# Substitutions in a minibinder against flavodoxin

The target was flavodoxin from unclassified Candidatus Gastranaerophilales.

Target sequence: MSDKKILIAYYSHSGNTKAAAEKIKSLTGGDLLELKPVNDYPQDYNTVVNQAKLEKQNDVRPELVNVGNTAEYDVVFIGTPVWWYTMASPVKTFLSANNFEGKIVAPFCTHGGGGASSTYTDIKNLAQGAEVKEGYTSYENSANIEEIGKWINSLNL

Starting minibinder: MKRRVLDKEELKKYGLKDIEYAEVLADLDDYLVVLFIDEFNPVIAVYDKKTGKEVKRMAAPESLELQ

Predicted starting complex, target first:
């Protein structure tokens, strides 16, 4: 990697997105930022699924323990599971709390079988002023370091 | 018209035992087309009735909701 400063911000519910983010860190040396809601999601799966749907419908942006600060970073990786065709709501909070003007954004997502859907378009719309690169999409826990390495090289950071 | 819902034996047969609710979109001669939510994503999956194996999976259109 060049002299660029790299932030790797992600939300992970089941650990799949976290595992992908850790592989990106191993390849780039970037700083990890796990996005953690102040109020944890419920333990019951179906309750969380329904809450996620309502959060999407109402554009809810849950408060995070640490919203981070993108000011000193040139490249921001943004990781999310795909929830109801888009990014998980905690990622919206991160995007709304930070300035992305002039930065490179490299999104990645993990999904349970529906692909990225609108996730990358929605991230681009909220990361105003950024150069948003091609995203890396993986099924469940299938992200692997060889694929991620090829993806990162293709970004020409 | 209400769609048929898979029972517990069918969910087990198709490897969906961790899925609480799945609806049949189409019951073909050799294949079953099923709608369910998996990992926060509404999906359509196609199953071979004889083997129980998943043949294909795709995102469900947003206009298609569980009942």
């Amino acid at each position: 990697m060049s002299d660029k400063k790299i932030l790797i911000a992600y939300y992970s519910h089941s650990g799949n997105t976290k595992a992908a983010a850790e592989k990106i860190k191993s390849l780039t040396g970037g700083d990890l930022l796990e996005l953690k809601p102040v109020n944890d999601y419920p333990q019951d799966y179906n309750t969380v699924v329904n809450q996620a749907k309502l959060e999407k419908q109402n554009d809810v942006r849950p408060e995070l323990v640490n919203v981070g600060n993108t000011a000193e970073y040139d490249v921001v990786f943004i990781g999310t599971p795909v929830w109801w065709y888009t990014m998980a709501s905690p990622v919206k909070t991160f995007l709304s709390a930070n300035n992305f003007e002039g930065k490179i954004v490299a999104p990645f997502c993990t999904h349970g079988g529906g692909g990225a859907s609108s996730t990358y378009t929605d991230i681009k719309n909220l990361a105003q002023g950024a150069e948003v690169k091609e995203g890396y999409t993986s099924y469940e826990n299938s992200a692997n370091i060889e694929e991620i390495g090829k993806w990162i090289n293709s970004l020409n950071l | 018209m209400k769609r048929r819902v898979l029972d517990k034996e069918e969910l087990k047969k198709y490897g969906l035992k961790d899925i609480e609710y799945a609806e049949v979109l189409a019951d073909l001669d050799d294949y079953l087309v099923v709608l369910f939510i998996d990992e926060f994503n509404p999906v359509i999956a196609v199953y071979d009735k004889k083997t129980g194996k998943e043949v294909k999976r795709m995102a469900a259109p947003e206009s298609l909701e569980l009942q």

All structures and outcomes described here were computed, and none was measured in an experiment.

## E20F, F40M and R57K

Together, E20F, F40M and R57K left predicted binding essentially unchanged. The binder's Phe20 still touched the target's Asn46 but could not keep the glutamate's hydrogen bond. In a binder loop, Met40 retained contact with the target's Tyr45, Val48, Val49 and Trp83 while losing His13 and Ala52. Lys57 settled against the target's Gly113. The starting design was kept.

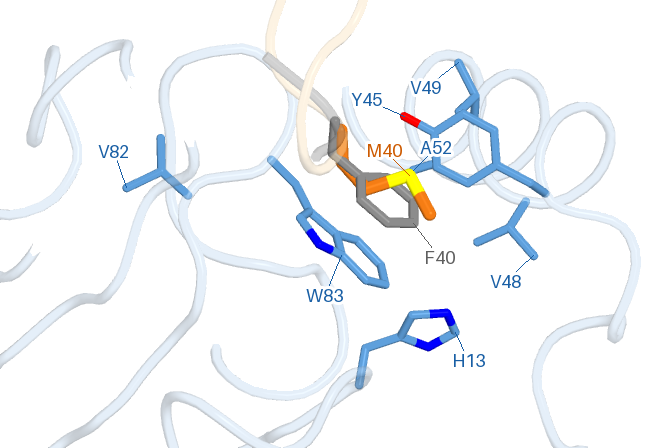
F40M near the target's Tyr45, Val49 and Trp83, with the old side chain gray, the new one orange and target residues blue. Throughout, dashed lines are the polar contacts of just the one model drawn; the text follows the consensus of the predictions, so the two can differ.

## D38K, E39D and N41E

Combining D38K, E39D and N41E brought a large predicted loss, with no reliable placement of the binder. Its Asn41 had hydrogen-bonded to the backbone of the target's Val82. Glutamate lacks the amide donor, which may have outweighed any relief from removing the binder's Asp38 beside the target's Glu140.

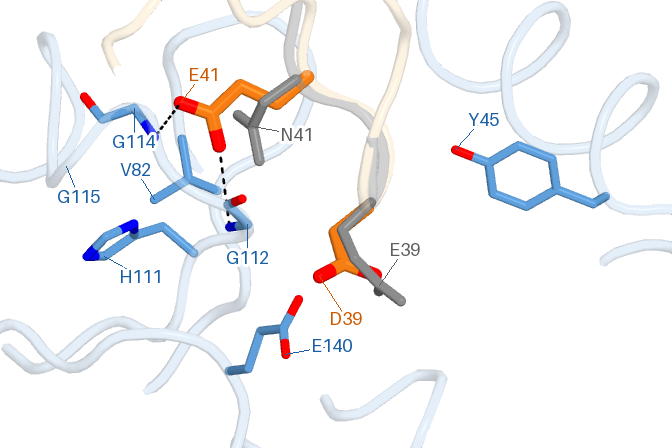
N41E and E39D with the target's Tyr45, Val82 and Glu140.

## I37V, R57D and P61L

The variant carrying I37V, R57D and P61L was expected to be a much weaker binder, and its position was uncertain. On the binder's second strand, Ile37 had rested against the target's Val49 and Trp84, while Arg57 and Pro61 only grazed the target. Shortening the isoleucine may have loosened that hydrophobic contact.

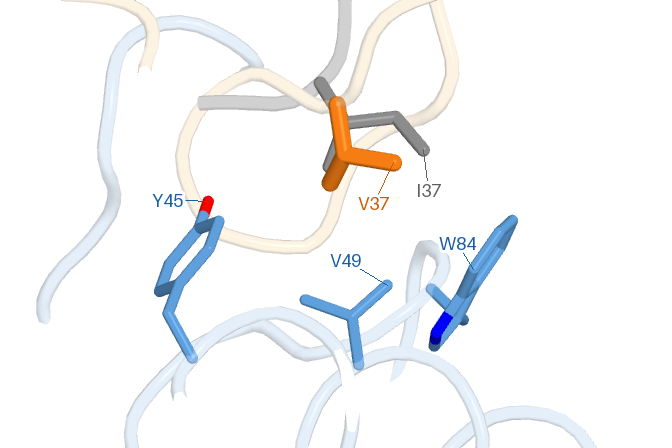
I37V beside the target's Tyr45, Val49 and Trp84.

## I37F and A60Y

A large predicted loss followed I37F and A60Y, and no dependable complex emerged. Either ring might have crowded the interface, where the binder's Ile37 had met the target's Val49 and Trp84, and its Ala60 had made a backbone hydrogen bond to the target's Tyr85.

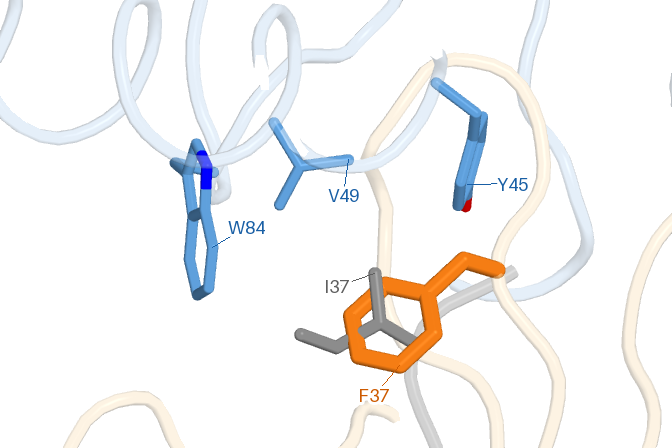
I37F with the target's Val49 and Trp84.

## E62L

E62L alone gave a predicted loss and left the binding mode unresolved. The binder's loop residue Glu62 had lain against the target's Tyr85 and formed a salt bridge with its Lys56. Leucine cannot pair with lysine, so the charge probably mattered.

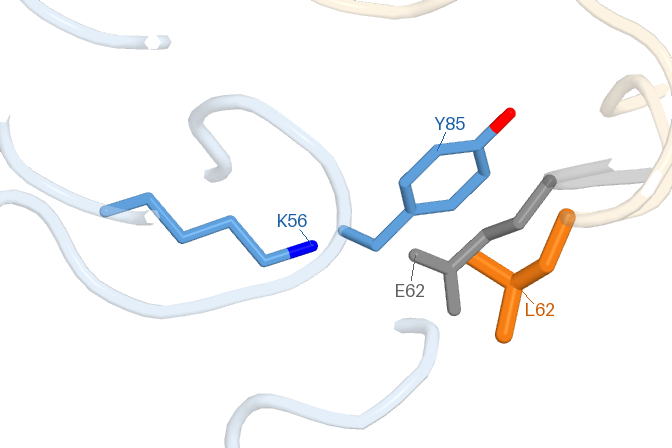
E62L near the target's Lys56 and Tyr85.

## V43D

With V43D, the design was expected to be a far weaker binder and could not be placed reliably. Val43, on the binder's third strand, had sat against the target's Gly113. A carboxylate there would probably shed water without finding a compensating charge.

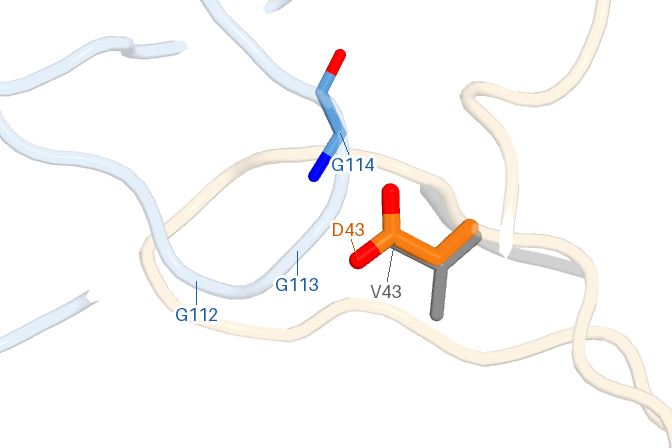
V43D beside the target's Gly112, Gly113 and Gly114.

## D7T and F40V

D7T with F40V produced a predicted gain and became the best design so far. The binder's Val40 touched less of the target than phenylalanine had, but kept contact with Val49 and Trp83 and backbone hydrogen bonds to Tyr45 and Trp84. The binder's Asn41 switched its hydrogen bonding from the target's Val82 to the backbone of Trp84 and Tyr85. Valine may have seated the loop better, although the gain cannot be separated from D7T, which made no lasting contact.

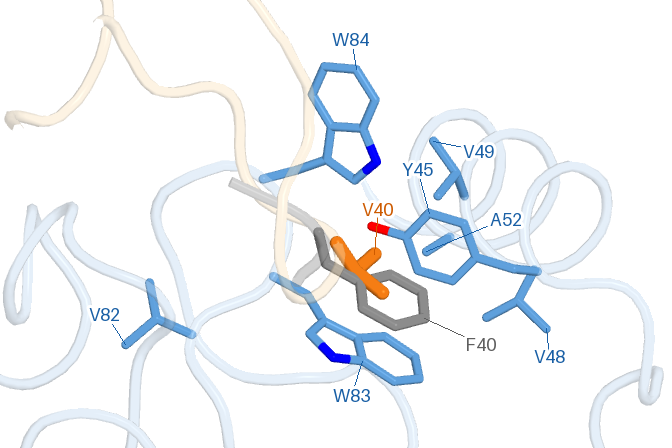
F40V among the target's Tyr45, Val49, Trp83 and Trp84.

## P61I

P61I caused a large predicted loss, leaving no trustworthy binding mode. The binder's Pro61 had only brushed the target's Tyr85, so contacts do not explain this. Its ring may have shaped the loop between Ala60 and Glu62.

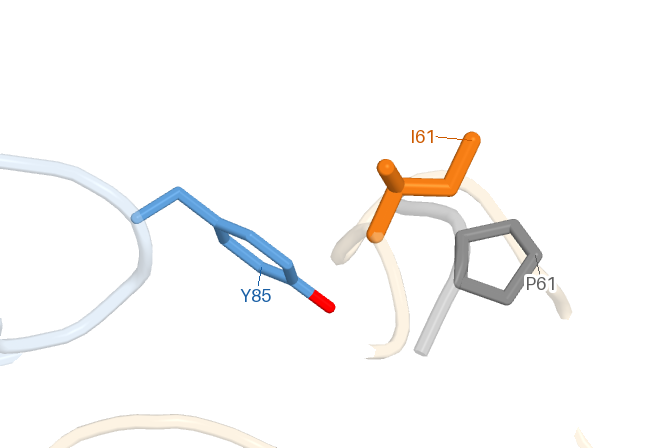
P61I near the target's Tyr85, with the variant overlaid on the earlier design's pose.

## I37V and A59L

Pairing I37V with A59L was expected to make a much weaker binder, again without a reliable placement. Valine offered less surface to the target's Val49 and Trp84, while leucine added bulk where the binder's fourth strand met the target's Gly114. Either could have spoiled the fit.

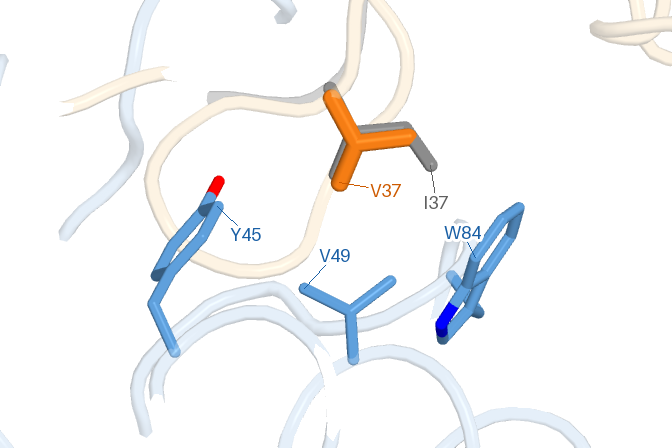
I37V against the target's Val49 and Trp84.

## I37Y and V40F

For I37Y with V40F, the result was a large predicted loss and an uncertain complex. Both original binder residues had touched the target's Val49, so two rings may have competed for space. Phenylalanine had been accommodated at 40 in the starting design, which points toward the tyrosine or the combination.

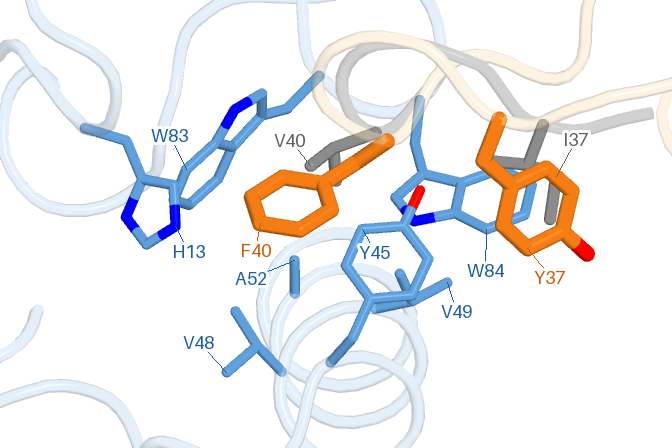
V40F and I37Y around the target's Tyr45, Val49, Trp83 and Trp84.

## E39Q

E39Q made no appreciable difference to predicted binding and was not kept. The binder's Glu39 had hydrogen-bonded to the target's Ser14 but lay near the like-charged Glu140. Glutamine gave up the Ser14 bond and made one to Glu140, apparently an even trade.

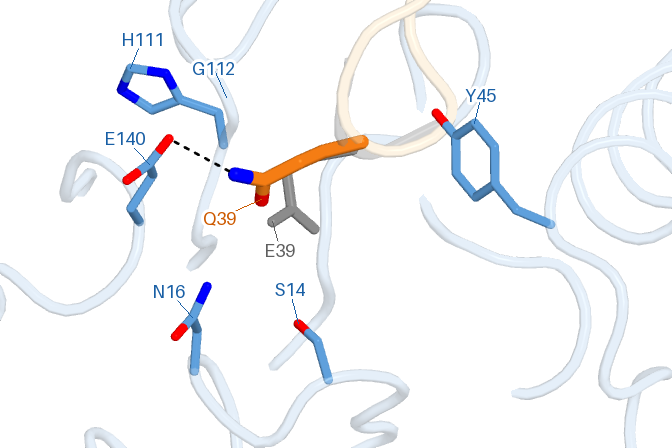
E39Q with the target's Ser14, Gly112 and Glu140.

## N41Q

N41Q was expected to be a stronger binder and was carried forward. The binder's Asn41 had hydrogen-bonded to the backbone of the target's Trp84 and Tyr85. Glutamine kept only the Tyr85 bond but also lay against that residue, suggesting that the extra methylene improved the fit.

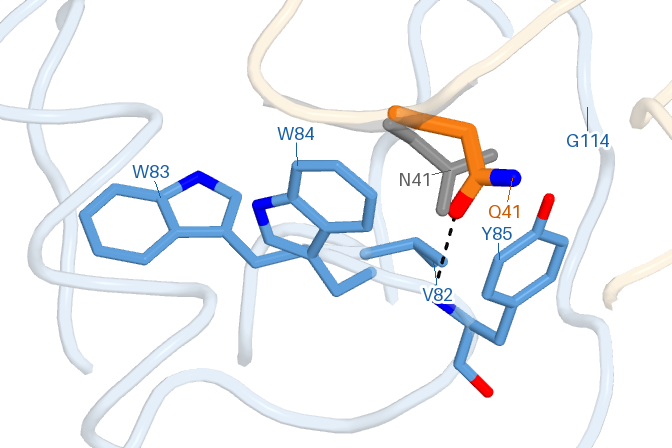
N41Q beside the target's Trp84 and Tyr85.

## I37M, E39L and E62F

A large predicted loss came with I37M, E39L and E62F, and the binder found no dependable position. The variant altered the contact with the target's Val49 and Trp84, put a nonpolar side chain near its Glu140, and removed the charge that paired with its Lys56. That last change echoed E62L, though all three may have contributed.

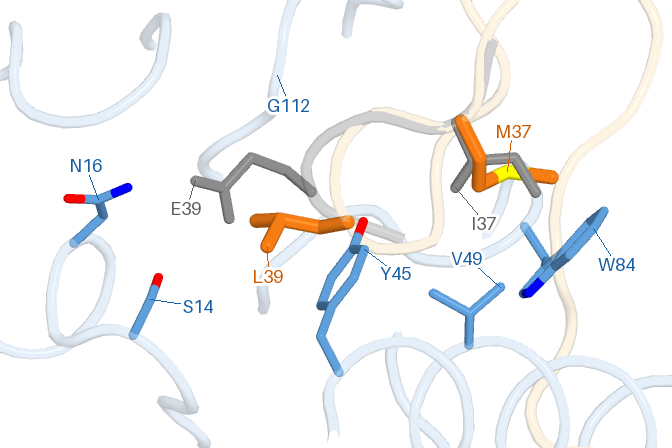
E39L and I37M near the target's Tyr45, Val49 and Trp84, with the variant overlaid on the earlier design's pose.

## A59L

On its own, A59L gave a predicted loss. Leucine kept the alanine's contact with the target's Gly114 and also reached Tyr85. However, the binder's Gln41 lost both of its interactions with Tyr85 and bonded to the Gly114 backbone instead. The larger side chain seems to have displaced a useful neighbor.

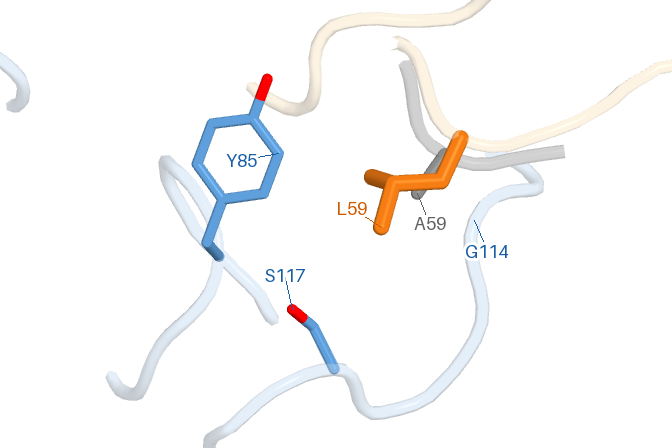
A59L with the target's Tyr85, Gly114 and Ser117.

## R57Q

Predicted binding held steady with R57Q, which was not retained. On the binder's fourth strand, glutamine lost the arginine's hydrogen bond to the backbone of the target's Gly112, stayed against Gly113 and added contact with Tyr139. A positive charge appeared dispensable here.

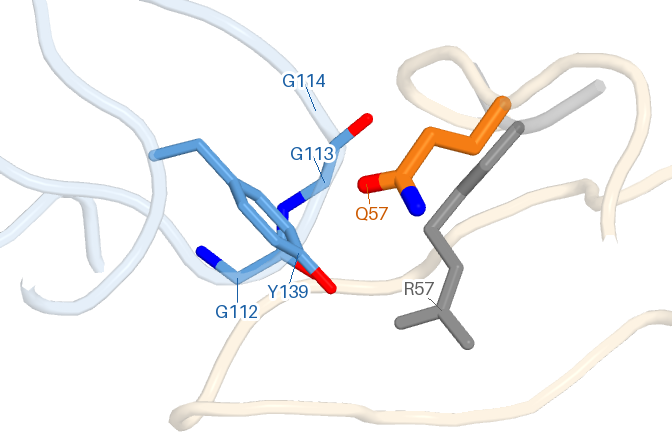
R57Q near the target's Gly112, Gly113 and Tyr139.

## D38I

D38I yielded a predicted gain and became the best design so far. Asp38, on the binder's second strand, had placed a negative charge near the target's Glu140. Isoleucine removed it and made contact with the target's Gly112, so both reduced repulsion and closer packing may have helped.

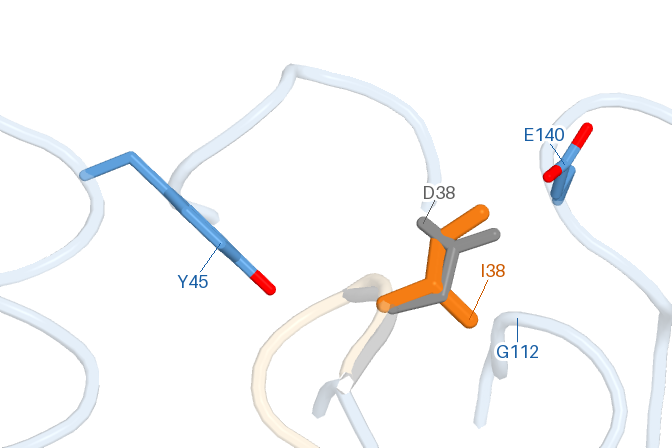
D38I beside the target's Gly112 and Glu140.

## Y47F

Y47F was neutral for predicted binding and was set aside. Neither ring at this position on the binder's third strand made lasting contact with the target. A new hydrogen bond from the binder's Gln41 to the target's Ser117 brought no evident benefit.

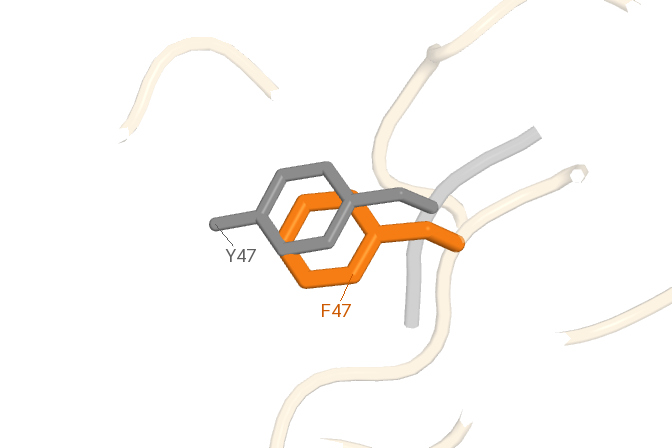
Y47F, with no target residue close enough to be drawn.

## I38H, E39Q and R57Q

The combination of I38H, E39Q and R57Q was expected to be a stronger binder and was kept. The binder's His38 preserved contact with the target's Gly112 and added a hydrogen bond to Glu140. Its Gln39 lay against Glu140 and hydrogen-bonded to the target's Asn16 in place of Ser14, while its Gln57 stayed against the target's Gly113. Both glutamines had been neutral individually in earlier designs, making histidine a plausible contributor, but it was never tried alone.

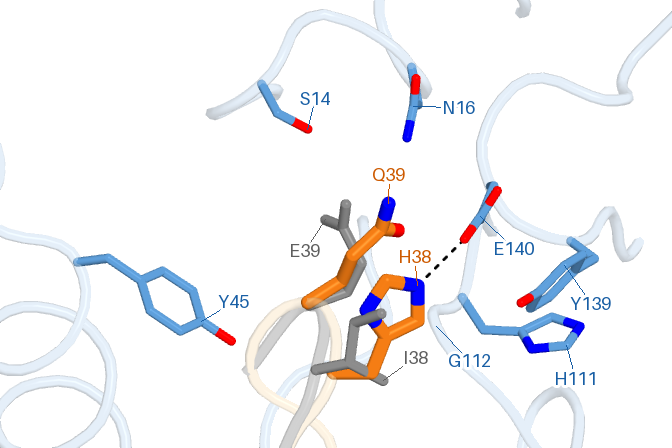
E39Q and I38H with the target's Asn16, Gly112 and Glu140.

## The final design

This last variant was the best overall, with a confidently modelled interface and a large predicted gain over the start. It carried D7T, D38H, E39Q, F40V, N41Q and R57Q.

Final minibinder: MKRRVLTKEELKKYGLKDIEYAEVLADLDDYLVVLFIHQVQPVIAVYDKKTGKEVKQMAAPESLELQ

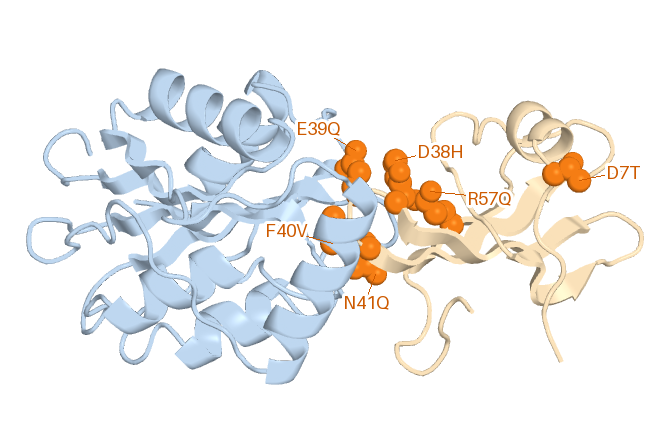
The final complex, with the target pale blue, the binder pale orange and side chains that differ from the start as orange spheres.

## What this target wants from a binder

The predictions favored an interface carried by binder positions 37 to 43. Ile37, Val40 and Pro42 supplied compact hydrophobic side chains for the target's Val49, Trp83, Trp84 and Tyr85, with the backbone at 40 bonding to the target's Tyr45 and Trp84. Every variant replacing Ile37 fared poorly, though each carried other substitutions. At 41, glutamine was favored against the target's Tyr85.

Near the target's Glu140, the predictions favored removing the acid at binder position 38, with the best design pairing His38 and Gln39 as hydrogen-bonding partners. Beside the target's Gly113 and Gly114, they favored nonpolar Val43 and small Ala59. The binder's Pro61 appeared worth preserving, as did Glu62 opposite the target's Lys56. The substitutions to avoid were those adding an acid at 43 or bulk at 59, or removing the proline at 61 or the charge at 62.